The target was a peptide/nickel transport system ATP-binding protein from Acidobacteriaceae, or possibly one domain of it.

Target sequence: MPHPLLEVDNLTIAFPHQTAVDGISFQINPGETLGLVGESGSGKSATSLAILRLLPPTANITGSIIFDGQPLLTLPEPAMRRHRGRSIAMIFQEPMTALNPVMPVGAQIAEALIAHNDGIHHPELSRRAIREKVLAAMHEVALPEPERRLHDYPHQFSGGQRQRILIAMAIINRPRLLIADEPTTALDVTVQAQILALLNDLRRTRGLSMLFISHDLAVVSQVADRVAVMQHGHIVEQAPTHQLFHSPQHPYTRKLLASAPTMQTDRTQPLATLA

The site combined a loop running from N100 to P104, a helical stretch from G106 to A115, and flanking residues including R127, I130, R131, L150, Y153 and H155. A 69-residue minibinder addressed it with two helices joined by a loop.

Starting binder sequence: NLERARRELERALKKWQKKAGKVWDRFLDEDEDPGEFYDRLREFARESNPELRKAYRRYYRELRKALRQ

Backbone model:
């Protein structure tokens, strides 16, 4: 019997004057992509930050989060740091603020690699090996001319290329789980399709598990095996993607589907599977 | 005002980009230990963050003033 890679049980996230997430439960199996969908303020991003323990100390978190058999919420901070950016990686919505504008992109990708091997000197992480891994990560995310462009700064790349750099930084340590928080929302439609295709390729070639967070059901349908719909801090419906789209049960889910008519009309067309 | 704050931010960005480029080029071109490279990146961040944060904060303050007019 397969064991879940991620188990979230009765998770509640409360700030001093509001409860952002109220008793949600879900799991992600190895190689599975779960879509977490809802409007702004539904608790989606708070959930992603809680998994990595990146919420401010004013947040009170209860319930359990078990990753690969380890209870994340009770880990000492040094142990939790070994998961961040290594076994569990995250990419954010705003790529222009996530990259250091004064640092060459090759150096930032190298930093992501070295940071999780710091403190132990390893001969296999020589200058040449690091350069090769950085170039390989840039190639895997389809950045053109990686040997030249590893010297370039973030402003010399398009928004879509900056997103590919962030994905390269996230995957270079070969995580088991990728949390993608609104990774395409700031991108135009054509670039969005390219990034979704890249994420699907990485999932297929690496066996990557993913938590994909979006407010857009049409986007989620292109990458997720199952969908959980969030409203006001609760999961109101959770089902396999096809079932959710063809037999929505909750009125909120039905409303979200009705506001995405292109999705419903294009699901059976061959062009909807291009990308 | 806003234009002066923008030029100060641009000047700070160019200054620190040049310094970071030298750190990266040294790592790529010389027999440098990766641990020493990582330590230099951390030192670079420690030195650059206060100046960049100050320049960004000043720029956004002036931008907000300009948008009220």
């Amino acid at each position: 019997m397969p064991h879940p890679l991620l188990e979230v049980d009765n998770l509640t996230i409360a700030f001093p004057h509001q409860t952002a997430v109220d008793g949600i439960s879900f799991q992600i199996n190895p190689g599975e992509t779960l879509g977490l969908v809802g409007e702004s303020g539904s608790g989606k991003s708070a959930t992603s930050l809680a998994i990595l323990r990146l919420l401010p100390p004013t947040a009170n978190i209860t319930g359990s989060i078990i990753f690969d058999g380890q209870p994340l919420l009770t880990l000492p901070e040094p142990a939790m740091r070994r998961h961040r950016g290594r076994s569990i990686a995250m990419i954010f919505q705003e790529p222009m603020t996530a990259l250091n504008p004064v640092m060459p992109v090759g150096a930032q990708i190298a930093e992501a690699l070295i940071a999780h091997n710091d403190g132990i000197h390893h001969p296999e992480l020589s200058r040449r090996a690091i350069r090769e891994k950085v170039l390989a990560a840039m190639h895997e995310v389809a950045l053109p001319e990686p040997e030249r462009r590893l010297h370039d700064y973030p402003h010399q790349f398009s928004g879509g290329q900056r997103q590919r750099i962030l994905i390269a930084m996230a995957i270079i340590n070969r995580p088991r789980l990728l949390i993608a928080d609104e990774p395409t929302t700031a991108l135009d439609v054509t670039v969005q399709a390219q990034i979704l295709a890249l994420l699907n390729d990485l999932r297929r070639t690496r066996g990557l598990s993913m938590l994909f967070i979006s407010h857009d059901l049409a986007v989620v349908s292109q990458v997720a095996d199952r969908v959980a719909v969030m409203q006001h801090g609760h999961i109101v419906e959770q089902a396999p993607t096809h079932q959710l789209f063809h037999s929505p049960q909750h009125p909120y889910t039905r409303k979200l589907l009705a506001s995405a008519p292109t999705m419903q009309t294009d699901r059976t067309q061959p062009l909807a599977t291009l990308a | 005002n806003l234009e002066r704050a923008r030029r100060e931010l641009e000047r700070a960005l160019k200054k620190w980009q040049k310094k970071a480029g030298k750190v990266w080029d040294r790592f790529l071109d010389e027999d440098e230990d990766p641990g020493e490279f990582y330590d230099r990146l951390r030192e670079f961040a420690r030195e650059s963050n206060p100046e960049l944060r100050k320049a960004y904060r000043r720029y956004y303050r002036e931008l907000r003033k300009a948008l009220r007019q």

All structures and effects on binding described here were computed, so they are plausible estimates and not measurements. Each trial was compared with the parent, the best design up to that point.

Trial 1 made the edit A20L in the binder's first helix, where alanine lay in light contact with target V102, M103 and P104. The variant ranked far lower and was discarded. It could not be placed reliably on the target, perhaps because leucine needed more room than this close approach to the loop allowed.

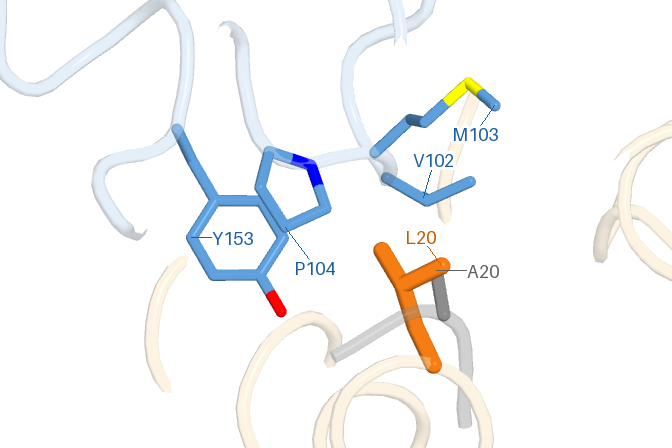
A20L beside target V102, M103, P104 and Y153, with the old side chain in gray, the new one in orange and target residues in blue. Dashes in these pictures mark polar contacts in a single prediction; a bond that most other predictions lack is treated as absent in the text.

Trial 2 tested A20G, removing the methyl group that grazed the same target residues. This design was predicted to bind more tightly and became the parent. G20 stayed near the loop and also brushed target Y153, while the backbone of binder G21 gained a hydrogen bond to Y153. Together with A20L, this suggested that less bulk let the helix settle closer.

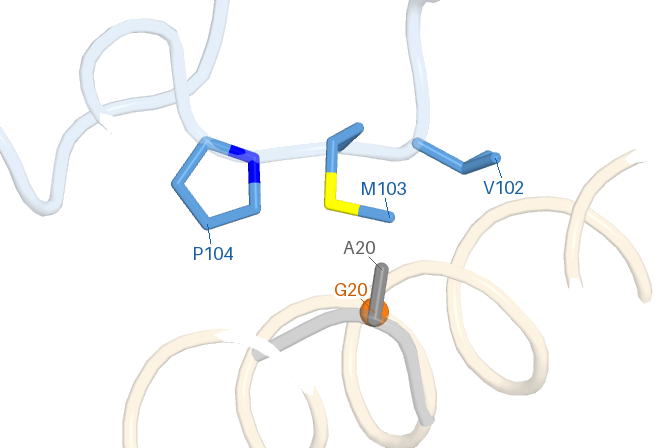
A20G beside target V102, M103 and P104.

Trial 3 combined Q17F, G21F, W24A and Y38E. Binder Q17 had hydrogen-bonded to the target's P101 backbone and packed against V102 and Y153, and the backbones of both Q17 and G21 had bonded to Y153. W24 had covered target P104, G106, A107, A110 and L150, and Y38 had rested on E111, I114 and A115. The combination ranked far lower, with no dependable binding pose, and was dropped. Lost aromatic packing, crowding near Y153 and a negative charge beside target E111 were all possible causes.

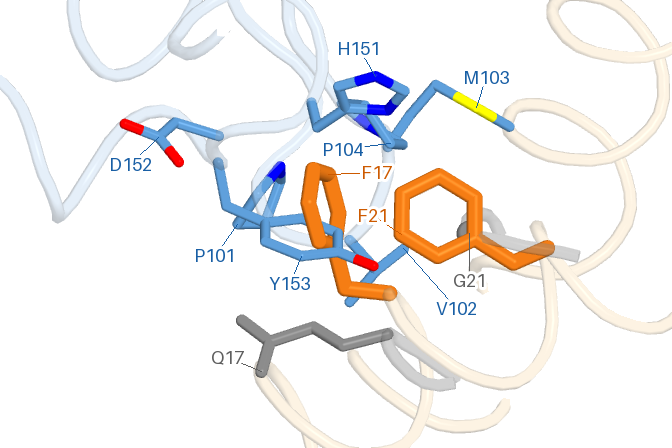
Q17F and G21F overlaid on the parent's pose, near target P101 to P104 and H151 to Y153.

Trial 4 introduced Q17I, K18M, L28D and L41I. Besides the contacts of Q17 just described, binder K18 had skimmed target Y153, L28 had lain against R131, and L41 against M103 and E111. Predicted binding was much weaker, so the parent was retained. No convincing complex emerged. Isoleucine cannot form the side-chain hydrogen bond of glutamine, and aspartate offers little nonpolar surface, but no single edit could be blamed.

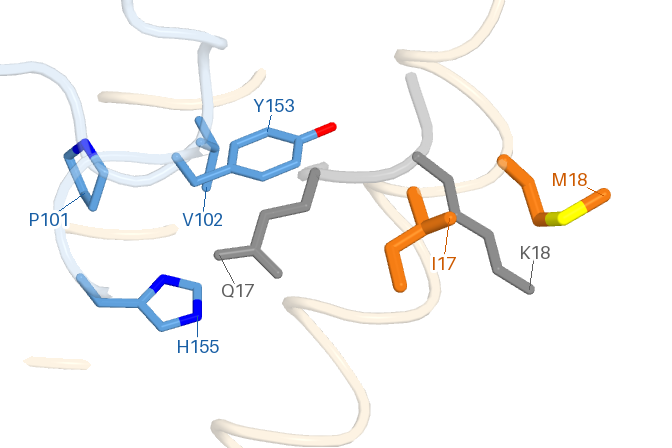
Q17I and K18M overlaid on the parent's pose, near target P101, V102, Y153 and H155.

Trial 5 made the edit A45K in the second helix, where alanine had no consistent contact with the target. The variant ranked higher, and K45 was carried forward. The lysine packed against target M103 and formed a salt bridge with E111, while binder L13 picked up packing against P101. Lysine probably suited this spot because its long hydrocarbon stem could lie along the methionine and deliver a positive charge to the glutamate.

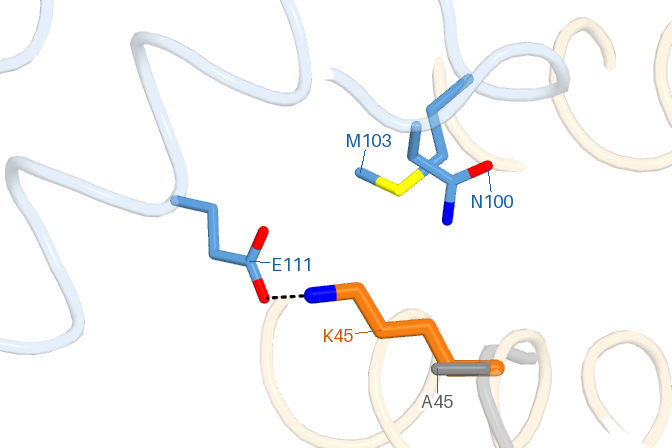
A45K with target N100, M103 and E111.

Trial 6 tested F44L, replacing a ring that sat against target V102 and M103. The ranking was essentially unchanged, and the parent stayed. Leucine kept the V102 contact but no longer packed on M103, while binder F37 gained packing against target A110. An aromatic ring appeared unnecessary here.

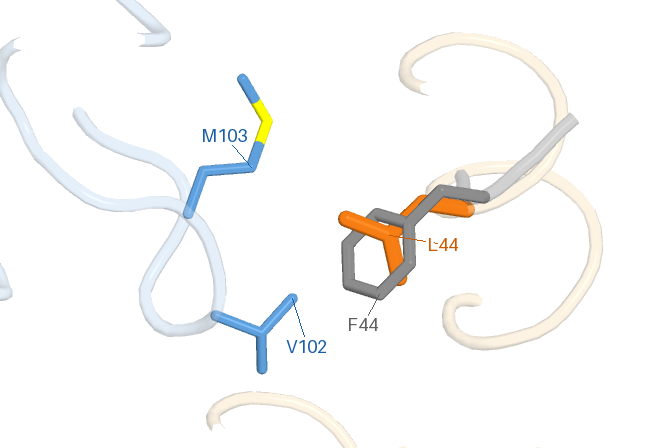
F44L with target V102 and M103.

Trial 7 combined Q17L, W24F, F27I and P34K. Binder Q17 had bonded to target P101 and Y153, and W24 had both covered the P104 to A110 patch and hydrogen-bonded to the L150 backbone. F27 had leaned on target R127 and I130, and P34 on I130. The design was predicted to bind far more weakly and was set aside. Its position on the target was uncertain. Leucine and phenylalanine lack the hydrogen-bonding groups of the residues they replaced, which may have mattered, although the changes around I130 could also have contributed.

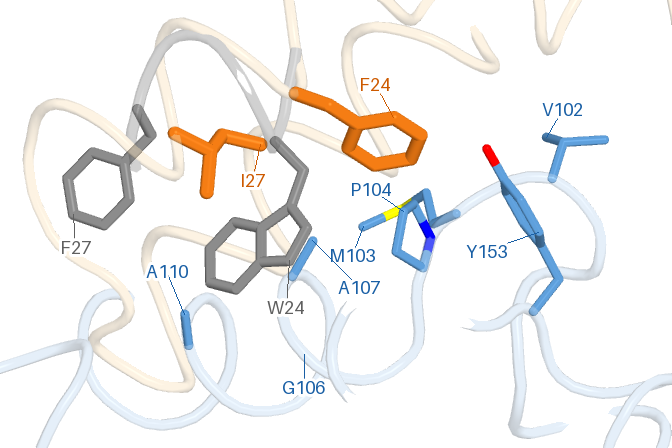
W24F and F27I overlaid on the parent's pose, near target V102 to P104, G106, A107, A110 and Y153.

Trial 8 introduced Q17R, D31G, F44L and N49R. Binder Q17 had engaged target P101, V102 and Y153, and F44 had packed against V102 and M103. N49 had only grazed target N100, and D31, in the binder's loop, had no lasting contact. This variant ranked higher, and all four edits passed into the new parent. R17 preserved the glutamine's contacts and added packing and a hydrogen bond with target H155. G31 lightly touched R127, L44 lightly touched V102 and M103, R49 made no steady contact, and binder F37 gained packing on A110. Arginine's reach and hydrogen-bond donors offered a plausible explanation, and F44L alone had been neutral, but Q17R was never tested separately.

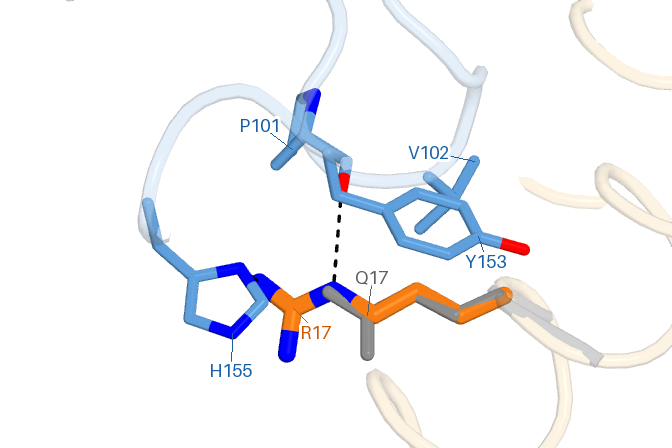
Q17R with target P101, V102, Y153 and H155.

Trial 9 combined W24K, F27W, P34L and F37V. Binder W24 had occupied its patch between target P104 and L150, F27 and P34 had both met I130, and F37 had packed against A107, A110 and I114. The result ranked far lower and was not kept. No reliable pose was found. Putting a charge on a nonpolar patch and shrinking a neighboring ring could both have been costly, though these effects could not be separated from the other edits.

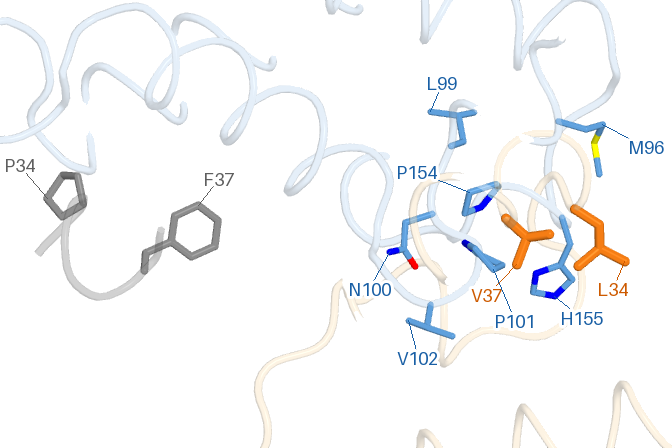
P34L and F37V overlaid on the parent's pose, with target M96, L99 to V102, P154 and H155.

Trial 10 made the edit Y56R, at a tyrosine in marginal contact with target P101. Predicted binding was about the same, and the parent was kept. Arginine made no persistent contact, suggesting that this edge of the interface contributed little.

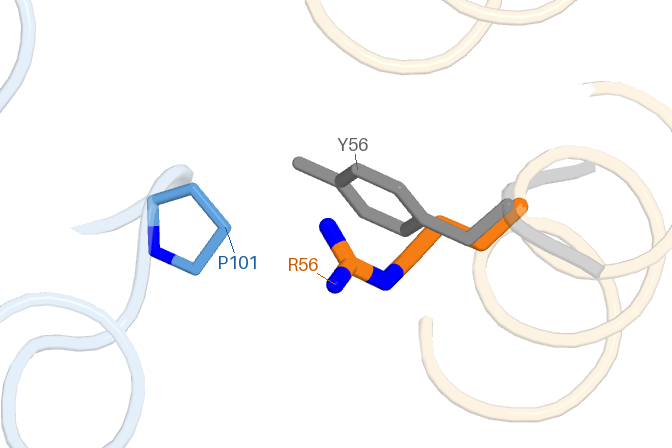
Y56R near target P101.

Trial 11 tested D33E in the binder's loop, where the parent's aspartate had no stable target contact. The variant ranked level with the parent and was not adopted. Glutamate found no partner either, as might be expected from a small extension with the same charge.

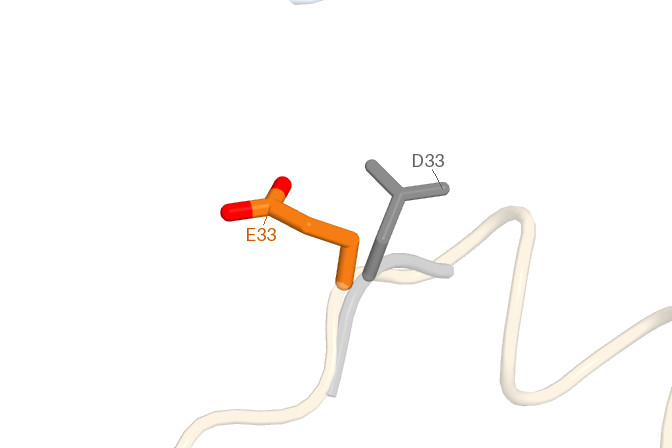
D33E, with no target residue close enough to be drawn.

Trial 12 made the edit L13A, shortening a side chain that packed against target P101. The design was predicted to bind more weakly, so leucine was retained. Alanine merely grazed target V102, and binder R17 lost its hydrogen bond to H155. Leucine therefore seemed both to cover the proline and to help hold the neighboring helical turn in place.

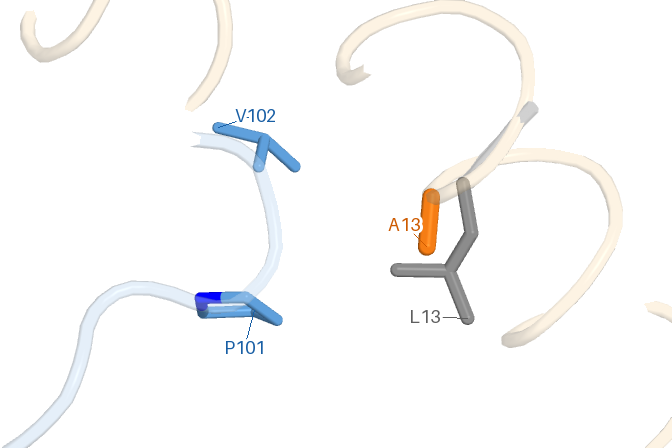
L13A with target P101 and V102.

Trial 13 tested F37A, removing the ring that lay on target A107, A110 and I114. This variant ranked far lower and was rejected. Alanine made no steady contact, and binder L41 lost its packing against target E111. The small target alanines probably left a nonpolar hollow that needed a large side chain to fill it.

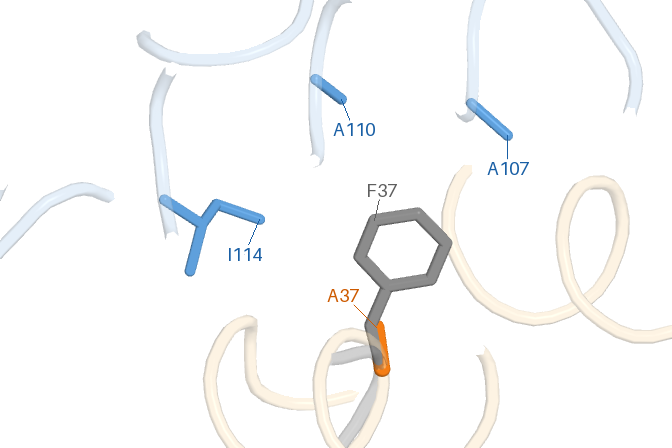
F37A with target A107, A110 and I114.

Trial 14 made the edit E32V, at a binder loop residue that just reached target R127. The ranking hardly moved, and the parent remained. Valine had no regular target contact, implying that the glutamate's proximity to the arginine had added little.

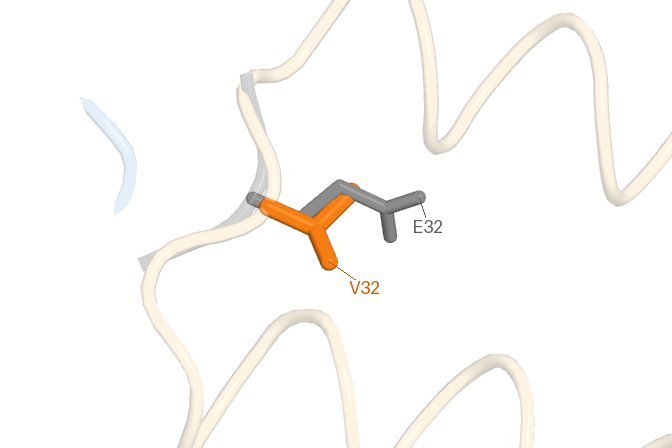
E32V, with no target residue close enough to be drawn.

The best design overall came from trial 8 and carried Q17R, A20G, D31G, F44L, A45K and N49R. It ranked far higher than the starting design, and its interface was predicted with confidence.

Final binder sequence: NLERARRELERALKKWRKKGGKVWDRFLDEGEDPGEFYDRLRELKRESRPELRKAYRRYYRELRKALRQ

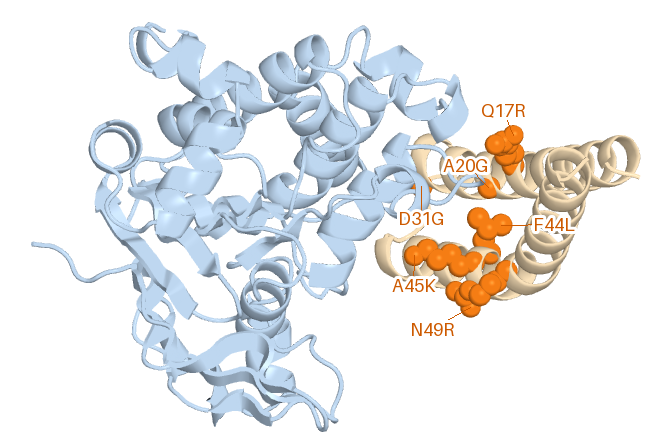
The final complex, with the target in pale blue, the binder in pale orange and side chains that differ from the start as orange spheres.

The predictions favored large nonpolar side chains over the target's helical patch. The clearest case was binder F37 on A107, A110 and I114. Binder W24, F27, L28, Y38 and L41 extended that surface, although they were only ever edited in combination. Along the target's loop, the predictions favored leucine at binder position 13 against P101, with W16 and L52 resting on V102, and glycine at position 20, where the helix passed closest.

The preferred polar contacts came from lysine at binder position 45, paired with target E111, and probably from a long hydrogen-bond donor at position 17, reaching the P101 backbone and H155. Binder positions 32, 33, 44 and 56 tolerated the substitutions tried. The changes to avoid, according to these predictions, were added bulk at position 20, truncation at 13 or 37, and replacement of several central contact residues in ways that removed their packing or hydrogen bonds.